# Mutating a minibinder against a DMP19 domain protein

The binder covers a helical surface on the DNA mimic protein DMP19 C-terminal domain-containing protein of Fimbriiglobus ruber, where hydrophobic side chains lie among many acidic ones and a few lysines.

Target sequence: MLSVAEFDAIPADDEYPIDGYYETLIDRNERITHEVYEQPERLKELTAGQRMLIQLGTFDSQVKNGGVTQFFWNCTEHIFDVADWIEQLTLPELQANYDRALEALVGKKDRWLELRAEWIQGRDNPNWVSFRQTYELLELGWFDKTYFDKHGYNERQEWVQQSRGFHHTLLTRLAGYVCVHRTEFVTE

Starting minibinder, 68 residues: MRVYLNALPPEPDPDSPDGRRYRVRYAVADEDGDGLYEVERVVDSLREALRLAREAADRSDAVLVAVL

Predicted structure:
Amino acid sequence: MLSVAEFDAIPADDEYPIDGYYETLIDRNERITHEVYEQPERLKELTAGQRMLIQLGTFDSQVKNGGVTQFFWNCTEHIFDVADWIEQLTLPELQANYDRALEALVGKKDRWLELRAEWIQGRDNPNWVSFRQTYELLELGWFDKTYFDKHGYNERQEWVQQSRGFHHTLLTRLAGYVCVHRTEFVTE
Amino acid sequence: MRVYLNALPPEPDPDSPDGRRYRVRYAVADEDGDGLYEVERVVDSLREALRLAREAADRSDAVLVAVL
């Protein structure tokens, strides 16, 4: 948690205003983020805003790194909470896509669990074949395409951004939440 | 306390709005994993399954933990 003065000092004027909040709020809560992975009951010690920032921040980071498939693989305990946060932020298009991705995972659950068991058995020598096979199993590339910005050639043959992906909408709405609900991030 | 939500793969159901149904289990347990009780429900969507598990977690002052 921050003081009011520390919160009010967070810079707000970049293309991704959430980045200032991440650097200040997440860096101070890194130990708590790790502890929540170990002991999910520790979520009760956090405000709704703190949980939202940690879990959606983790979701965004994982999708940027390896797609929603990687998020499901690495952060399984967060997948239903993230569904709730997306709904709470009123993001109906991302919500529809995320719900379809979840349905794909649940529909392939038995095989997905077998792949994770094989990977876990490798402990110090993980079975990377099993990890790669989960991408073929779930076939979620369509989610990732809609999540990221789309690029292409314009009528002047310039390589430009043609549209924003849902990642920008999510991060913009999350920054708006933090700004409006600052009492969830400060101590008096 | 923890509530463990476990959703099984959907089954066809022409009477459901989306043509599918889900068999969903959730279990209420303490932090050591000692089970207090388990409930199985049939629902039309994963959103409904999540809603039921959230209600159970609230009733038990518990944390919802996703399990696949």

All structures and binding effects here come from computed models of the complex, not from measurement. Mutations are always in the binder, and each round is compared with the parent, the best design so far.

Round 1. Q: Binder Arg20 forms a salt bridge with target Glu103, Leu46 rests on target Leu102, Glu103 and Val106, and Leu50 on target Phe80 and Asp84. Statement: p.Arg20Pro/p.Leu46Thr/p.Leu50Val would impair predicted recognition. True? A: True, and severely. No reliable pose emerges. Proline cannot keep the salt bridge and may distort its strand, while both helix side chains shrink.

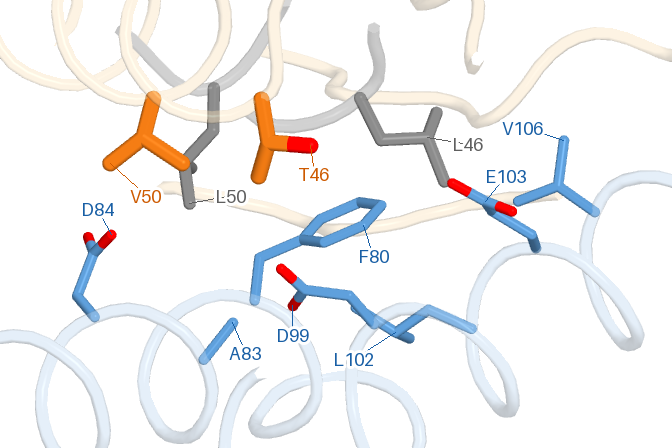
p.Leu46Thr/p.Leu50Val overlaid on the parent's pose near target Phe80, Leu102 and Val106, with old side chains gray, new ones orange and target residues blue. Each close-up shows one of several predicted models, with close polar atoms joined by dashes; the text goes by what most predictions agree on, which may be fewer bonds.

Round 2. Q: Binder Ala7 hydrogen-bonds through its backbone to target Lys109, and Arg47 pairs with target Asp84, Glu87 and Asp99. Is p.Ala7Gln/p.Arg47Met enhancing, neutral or detrimental for modelled affinity? A: Strongly detrimental. The binder cannot be placed with confidence, plausibly because neutral methionine leaves that acidic cluster without a partner.

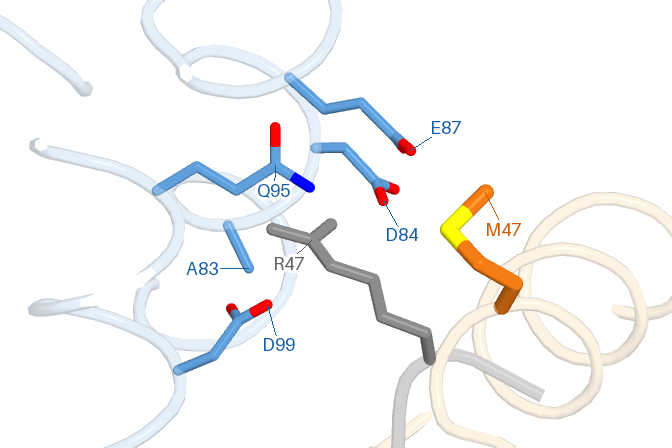
p.Arg47Met overlaid on the parent's pose near target Asp84, Glu87 and Asp99.

Round 3. Q: In the binder's loops, Leu8 grazes target Val106 and Lys109, and Ala62 grazes target Lys44. If I introduce p.Leu8Val/p.Ala62Asp, does predicted binding go down? A: Yes, it drops sharply, and the pose becomes uncertain. Such marginal contacts do not explain the loss.

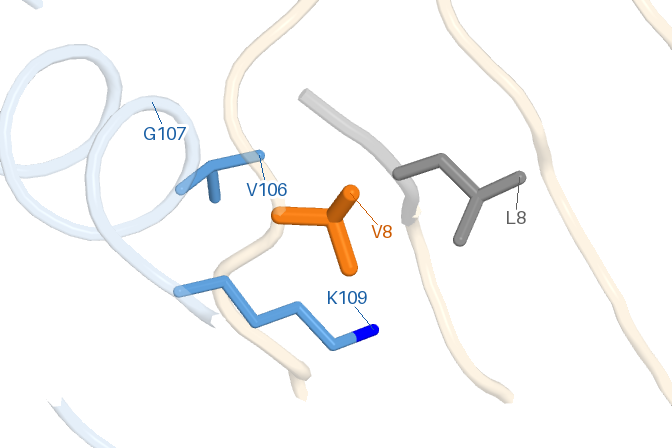
p.Leu8Val overlaid on the parent's pose near target Val106, Gly107 and Lys109.

Round 4. Q: Binder Arg2 pairs with target Glu41, which also lies against like-charged binder Glu31, while binder Pro10 brushes target Gly107. Statement: p.Arg2Met/p.Pro10Thr/p.Glu31Asp would impair predicted recognition. True? A: True, by a wide margin. No dependable complex results. Removing the positive charge while keeping a negative one may leave target Glu41 facing repulsion.

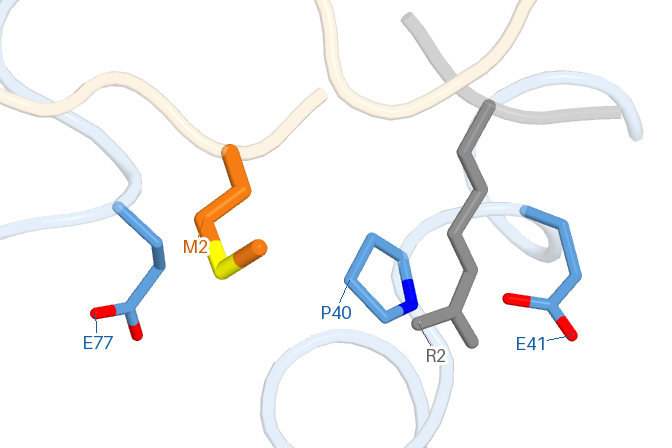
p.Arg2Met overlaid on the parent's pose near target Pro40, Glu41 and Glu77.

Round 5. Q: Binder Leu46 covers the patch around target Leu102, Arg54 bridges target Asp81 and Asp84, and Val63 meets target Pro40, Glu41 and Lys44. Is p.Leu46Lys/p.Arg54Pro/p.Val63Ile enhancing, neutral or detrimental for computed affinity? A: Highly detrimental. The docking is unresolved. Proline removes the salt bridges and probably disrupts the helix, and lysine brings charge to a partly hydrophobic patch.

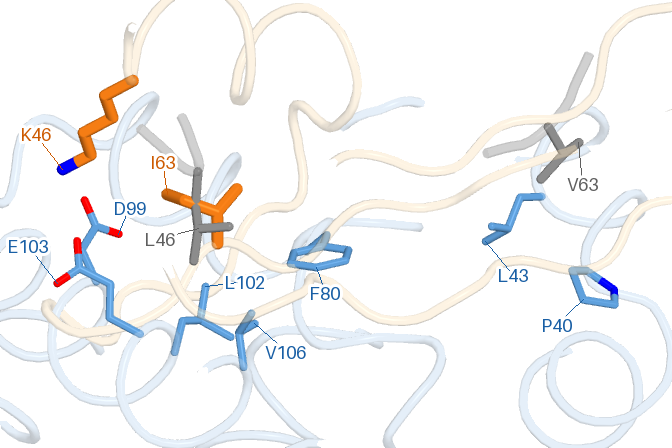
p.Leu46Lys/p.Val63Ile overlaid on the parent's pose, with target Pro40, Leu43, Leu102 and Val106.

Round 6. Q: Binder Arg2 pairs with target Glu41, Ala7 bonds to target Lys109, and terminal Leu68 nestles among target Thr76, Leu105, Lys109 and Trp112. If I introduce p.Arg2Tyr/p.Ala7Val/p.Leu68Glu, does expected binding go down? A: Yes, it drops. The new contacts are uncertain, but a lost salt bridge and a carboxylate in a largely nonpolar site are likely costs.

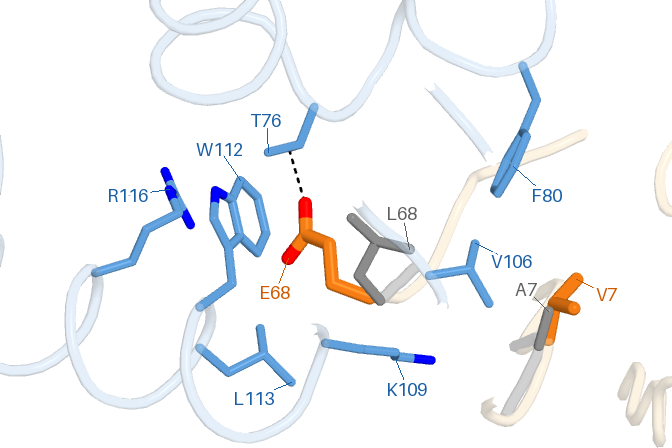
p.Ala7Val/p.Leu68Glu with target Thr76, Phe80, Lys109 and Trp112.

Round 7. Q: Binder Leu50 touches target Phe80 and Asp84, and Ala66, on the last strand, touches target Glu77 and Phe80. Statement: p.Leu50Met/p.Ala66Thr would impair modelled recognition. True? A: True, greatly. No trustworthy pose remains. The fit around target Phe80 may be too close for a longer or newly branched side chain.

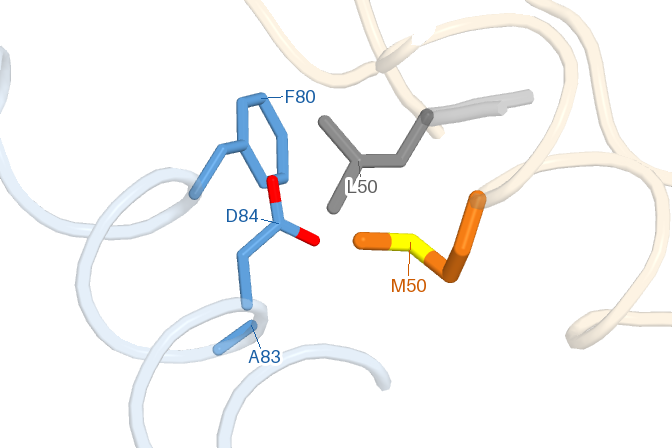
p.Leu50Met overlaid on the parent's pose near target Phe80, Ala83 and Asp84.

Round 8. Q: The binder's helix presents Arg47 and Arg54 to target Asp81, Asp84, Glu87 and Asp99. Is p.Arg47Ser/p.Arg54Pro enhancing, neutral or detrimental for predicted affinity? A: Very detrimental. The binder finds no convincing placement, probably because both sets of salt bridges vanish and proline strains the helix.

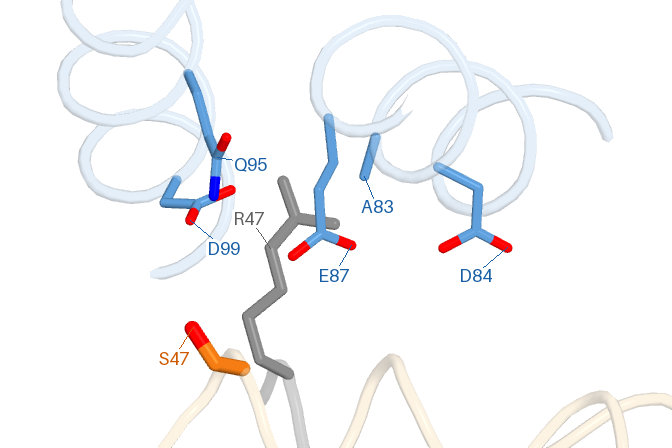
p.Arg47Ser overlaid on the parent's pose near target Asp84, Glu87 and Asp99.

Round 9. Q: Binder Leu8 skims target Val106 and Lys109, while Arg47 supplements its salt bridges with a hydrogen bond to the backbone of target Ala83. If I introduce p.Leu8Val/p.Arg47Gln, does computed binding go down? A: Yes, steeply, leaving the pose in doubt. Glutamine can hydrogen-bond but lacks the charge. However, p.Leu8Val also appears in round 3, so the blame may be shared.

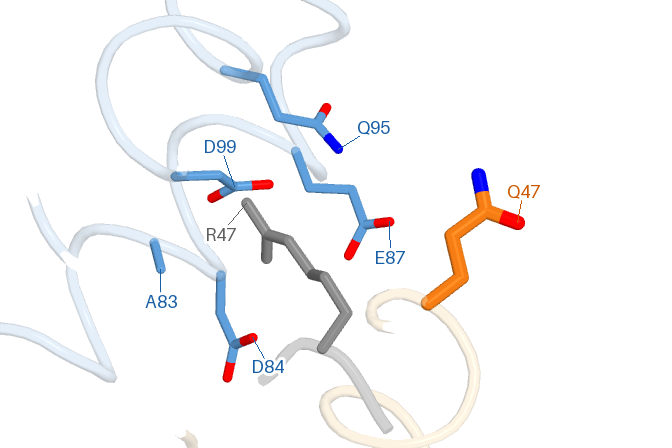
p.Arg47Gln overlaid on the parent's pose near target Ala83, Asp84, Glu87 and Asp99.

Round 10. Q: Binder Asn6 hydrogen-bonds to target Lys109, Leu50 leans on target Phe80 and Asp84, and Val63 on target Pro40, Glu41 and Lys44. Statement: p.Asn6Glu/p.Leu50Phe/p.Val63Thr would impair predicted recognition. True? A: True. The model settles on no clear interface. Phenylalanine may crowd target Phe80, and threonine makes a packing residue more polar.

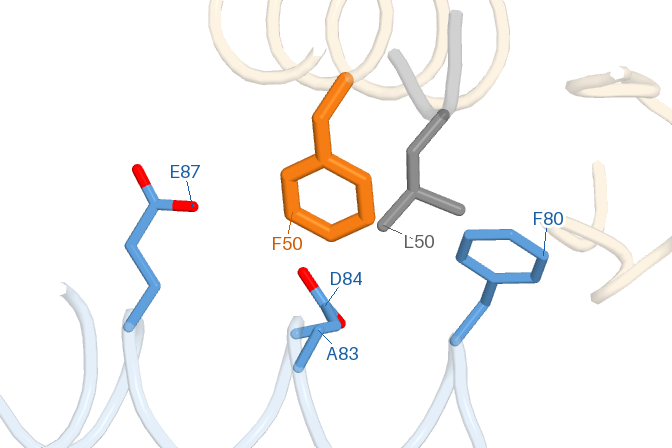
p.Leu50Phe with target Phe80, Ala83, Asp84 and Glu87.

Round 11. Q: The parent is still the starting design, whose Arg2 pairs with target Glu41, Ala7 bonds to target Lys109, and Leu8 grazes target Val106 and Lys109. Is p.Arg2Lys/p.Ala7Ile/p.Leu8His enhancing, neutral or detrimental for modelled affinity? A: Strongly enhancing, and this becomes the parent. Lys2 keeps the salt bridge, His8 stays peripheral, and Ile7 retains the backbone bond while reaching target Phe80 and Val106. Binder Val65 and Ala66 gain packing and a backbone hydrogen bond, respectively, with target Glu77, although Leu50 loses target Asp84 and Leu68 loses target Lys109. Hydrophobic burial by Ile7 is a plausible contributor, but no variant isolates it.

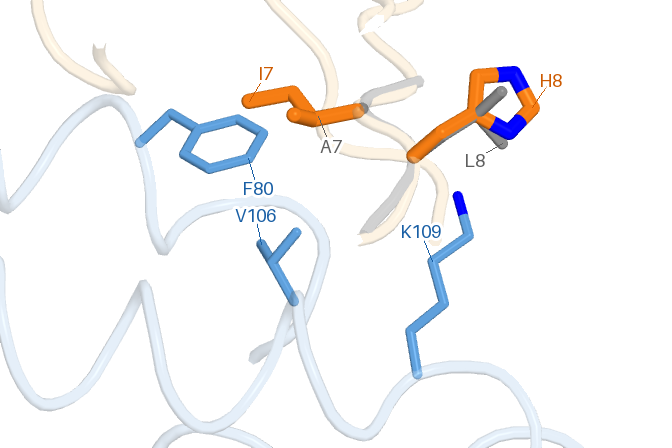
p.Ala7Ile/p.Leu8His with target Phe80, Val106 and Lys109.

Round 12. Q: Binder Tyr22 lightly touches target Glu103 and Val106, Leu46 sits against both and target Leu102, and Leu50 meets target Phe80. If I introduce p.Tyr22Lys/p.Leu46Phe/p.Leu50Ile, does predicted binding go down? A: Yes, a great deal. Lys22 pairs with target Glu103, Phe46 keeps the same neighbours, and Ile50 adds target Leu102. Yet binder Arg20 loses its salt bridge, Leu5 leaves target Phe80, and Arg47 loses its bond to target Ala83. The new contacts seem to displace better ones.

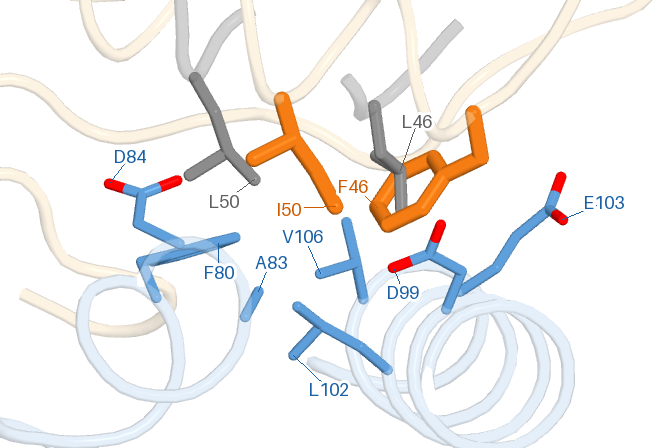
p.Leu46Phe/p.Leu50Ile with target Phe80, Leu102, Glu103 and Val106.

Round 13. Q: Binder Gly35 lies in a loop without lasting target contact, and Leu46 touches target Leu102, Glu103 and Val106. Statement: p.Gly35Pro/p.Leu46Val would impair computed recognition. True? A: Not true; it stays about steady, and the parent is retained. Pro35 makes no stable contact and Val46 keeps the same partners, though binder Asp61, Val63 and Val65 shed contacts. A smaller aliphatic residue appears adequate at position 46.

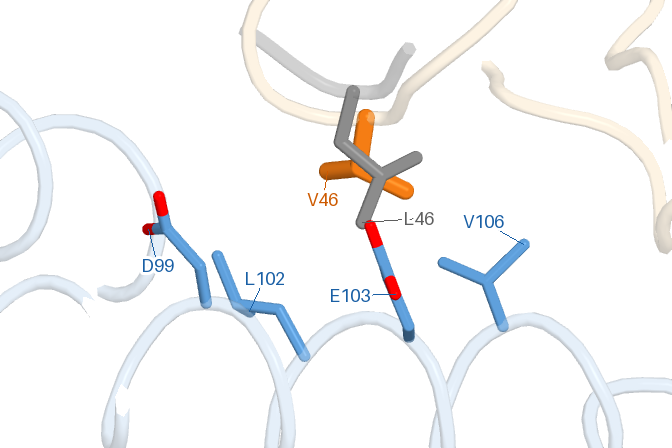
p.Leu46Val with target Asp99, Leu102, Glu103 and Val106.

Round 14. Q: Binder Ala66 fits against target Glu77, Ile79 and Phe80, and Leu68 against target Thr76, Leu105 and Trp112. Is p.Ala66Trp/p.Leu68His enhancing, neutral or detrimental for expected affinity? A: Severely detrimental. Trp66 reaches target Leu105, Lys109 and Trp112 but gives up the backbone bond to target Glu77. His68 moves to target Leu113, and binder Lys2 loses its salt bridge. The bulky indole probably takes over Leu68's site and shifts the strand.

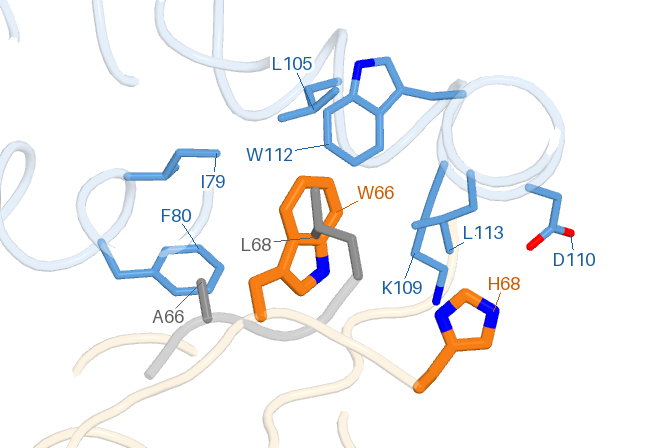
p.Ala66Trp/p.Leu68His with target Ile79, Phe80, Leu105, Trp112 and Leu113.

Round 15. Q: Binder Ile7 contacts target Phe80, Val106 and Lys109, Arg47 engages the acidic cluster, and Val65 touches target Glu77. If I introduce p.Ile7Tyr/p.Arg47Glu/p.Val65His, does modelled binding go down? A: Yes, drastically. No credible pose is found. The target's acids likely repel Glu47, and tyrosine may be too large for position 7.

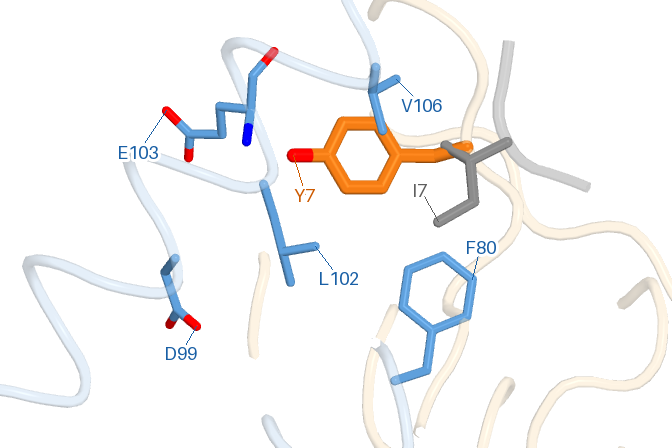
p.Ile7Tyr overlaid on the parent's pose near target Phe80, Leu102 and Val106.

Round 16. Q: Binder Arg20, on the second strand, pairs with target Glu103, while Ala53 in the helix has no persistent target contact. Statement: p.Arg20Lys/p.Ala53Gly would impair predicted recognition. True? A: Not true; it improves, and both mutations are kept. Lys20 preserves the salt bridge and Gly53 stays off the interface, while binder Leu46 gains target Asp99 and Leu68 regains target Lys109. A subtle repositioning may help, but the contacts do not reveal which mutation matters.

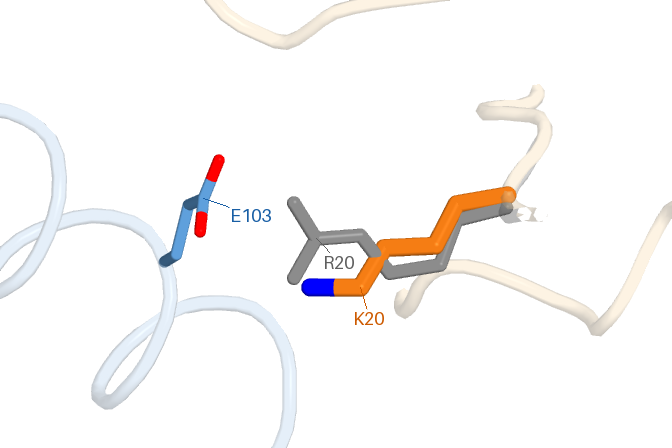
p.Arg20Lys with target Glu103.

The best design overall comes from round 16 and carries p.Arg2Lys/p.Ala7Ile/p.Leu8His/p.Arg20Lys/p.Ala53Gly. Its interface is confidently modelled, and its predicted binding is far better than that of the starting design.

Final sequence: MKVYLNIHPPEPDPDSPDGKRYRVRYAVADEDGDGLYEVERVVDSLREALRLGREAADRSDAVLVAVL

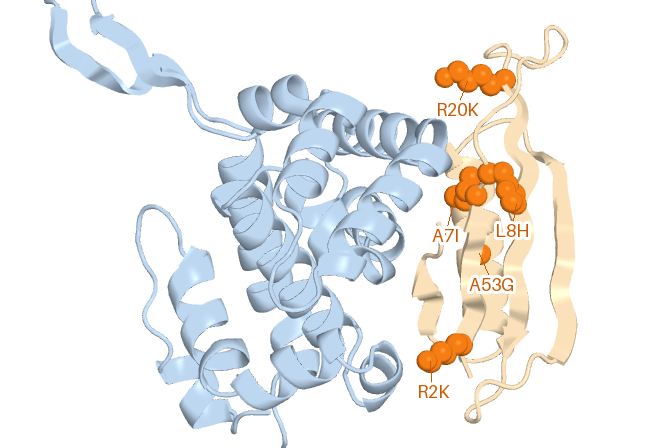
The final complex, with the target pale blue, the binder pale orange and side chains that differ from the start as orange spheres.

The predictions favor a binder that surrounds target Phe80 with aliphatic side chains: Leu5, Ile7, Leu50 and a small Ala66, whose backbone bonds to target Glu77. Leucine or valine at binder position 46, Val63 near target Pro40 and Leu68 beside target Trp112 extend the packing, while binder Asn6 and the Ile7 backbone hold target Lys109. They also favor positive charge opposite the target's acids, with binder Arg47 facing target Asp84, Glu87 and Asp99, Arg54 facing target Asp81 and Asp84, and Lys2 and Lys20 facing target Glu41 and Glu103.

Because the mutations come in groups, the warnings are inferences. The models argue against neutralizing or reversing those charges, placing proline in the contacting helix or strands, making position 68 polar, and forcing aromatic bulk into positions 7, 46, 50 or 66.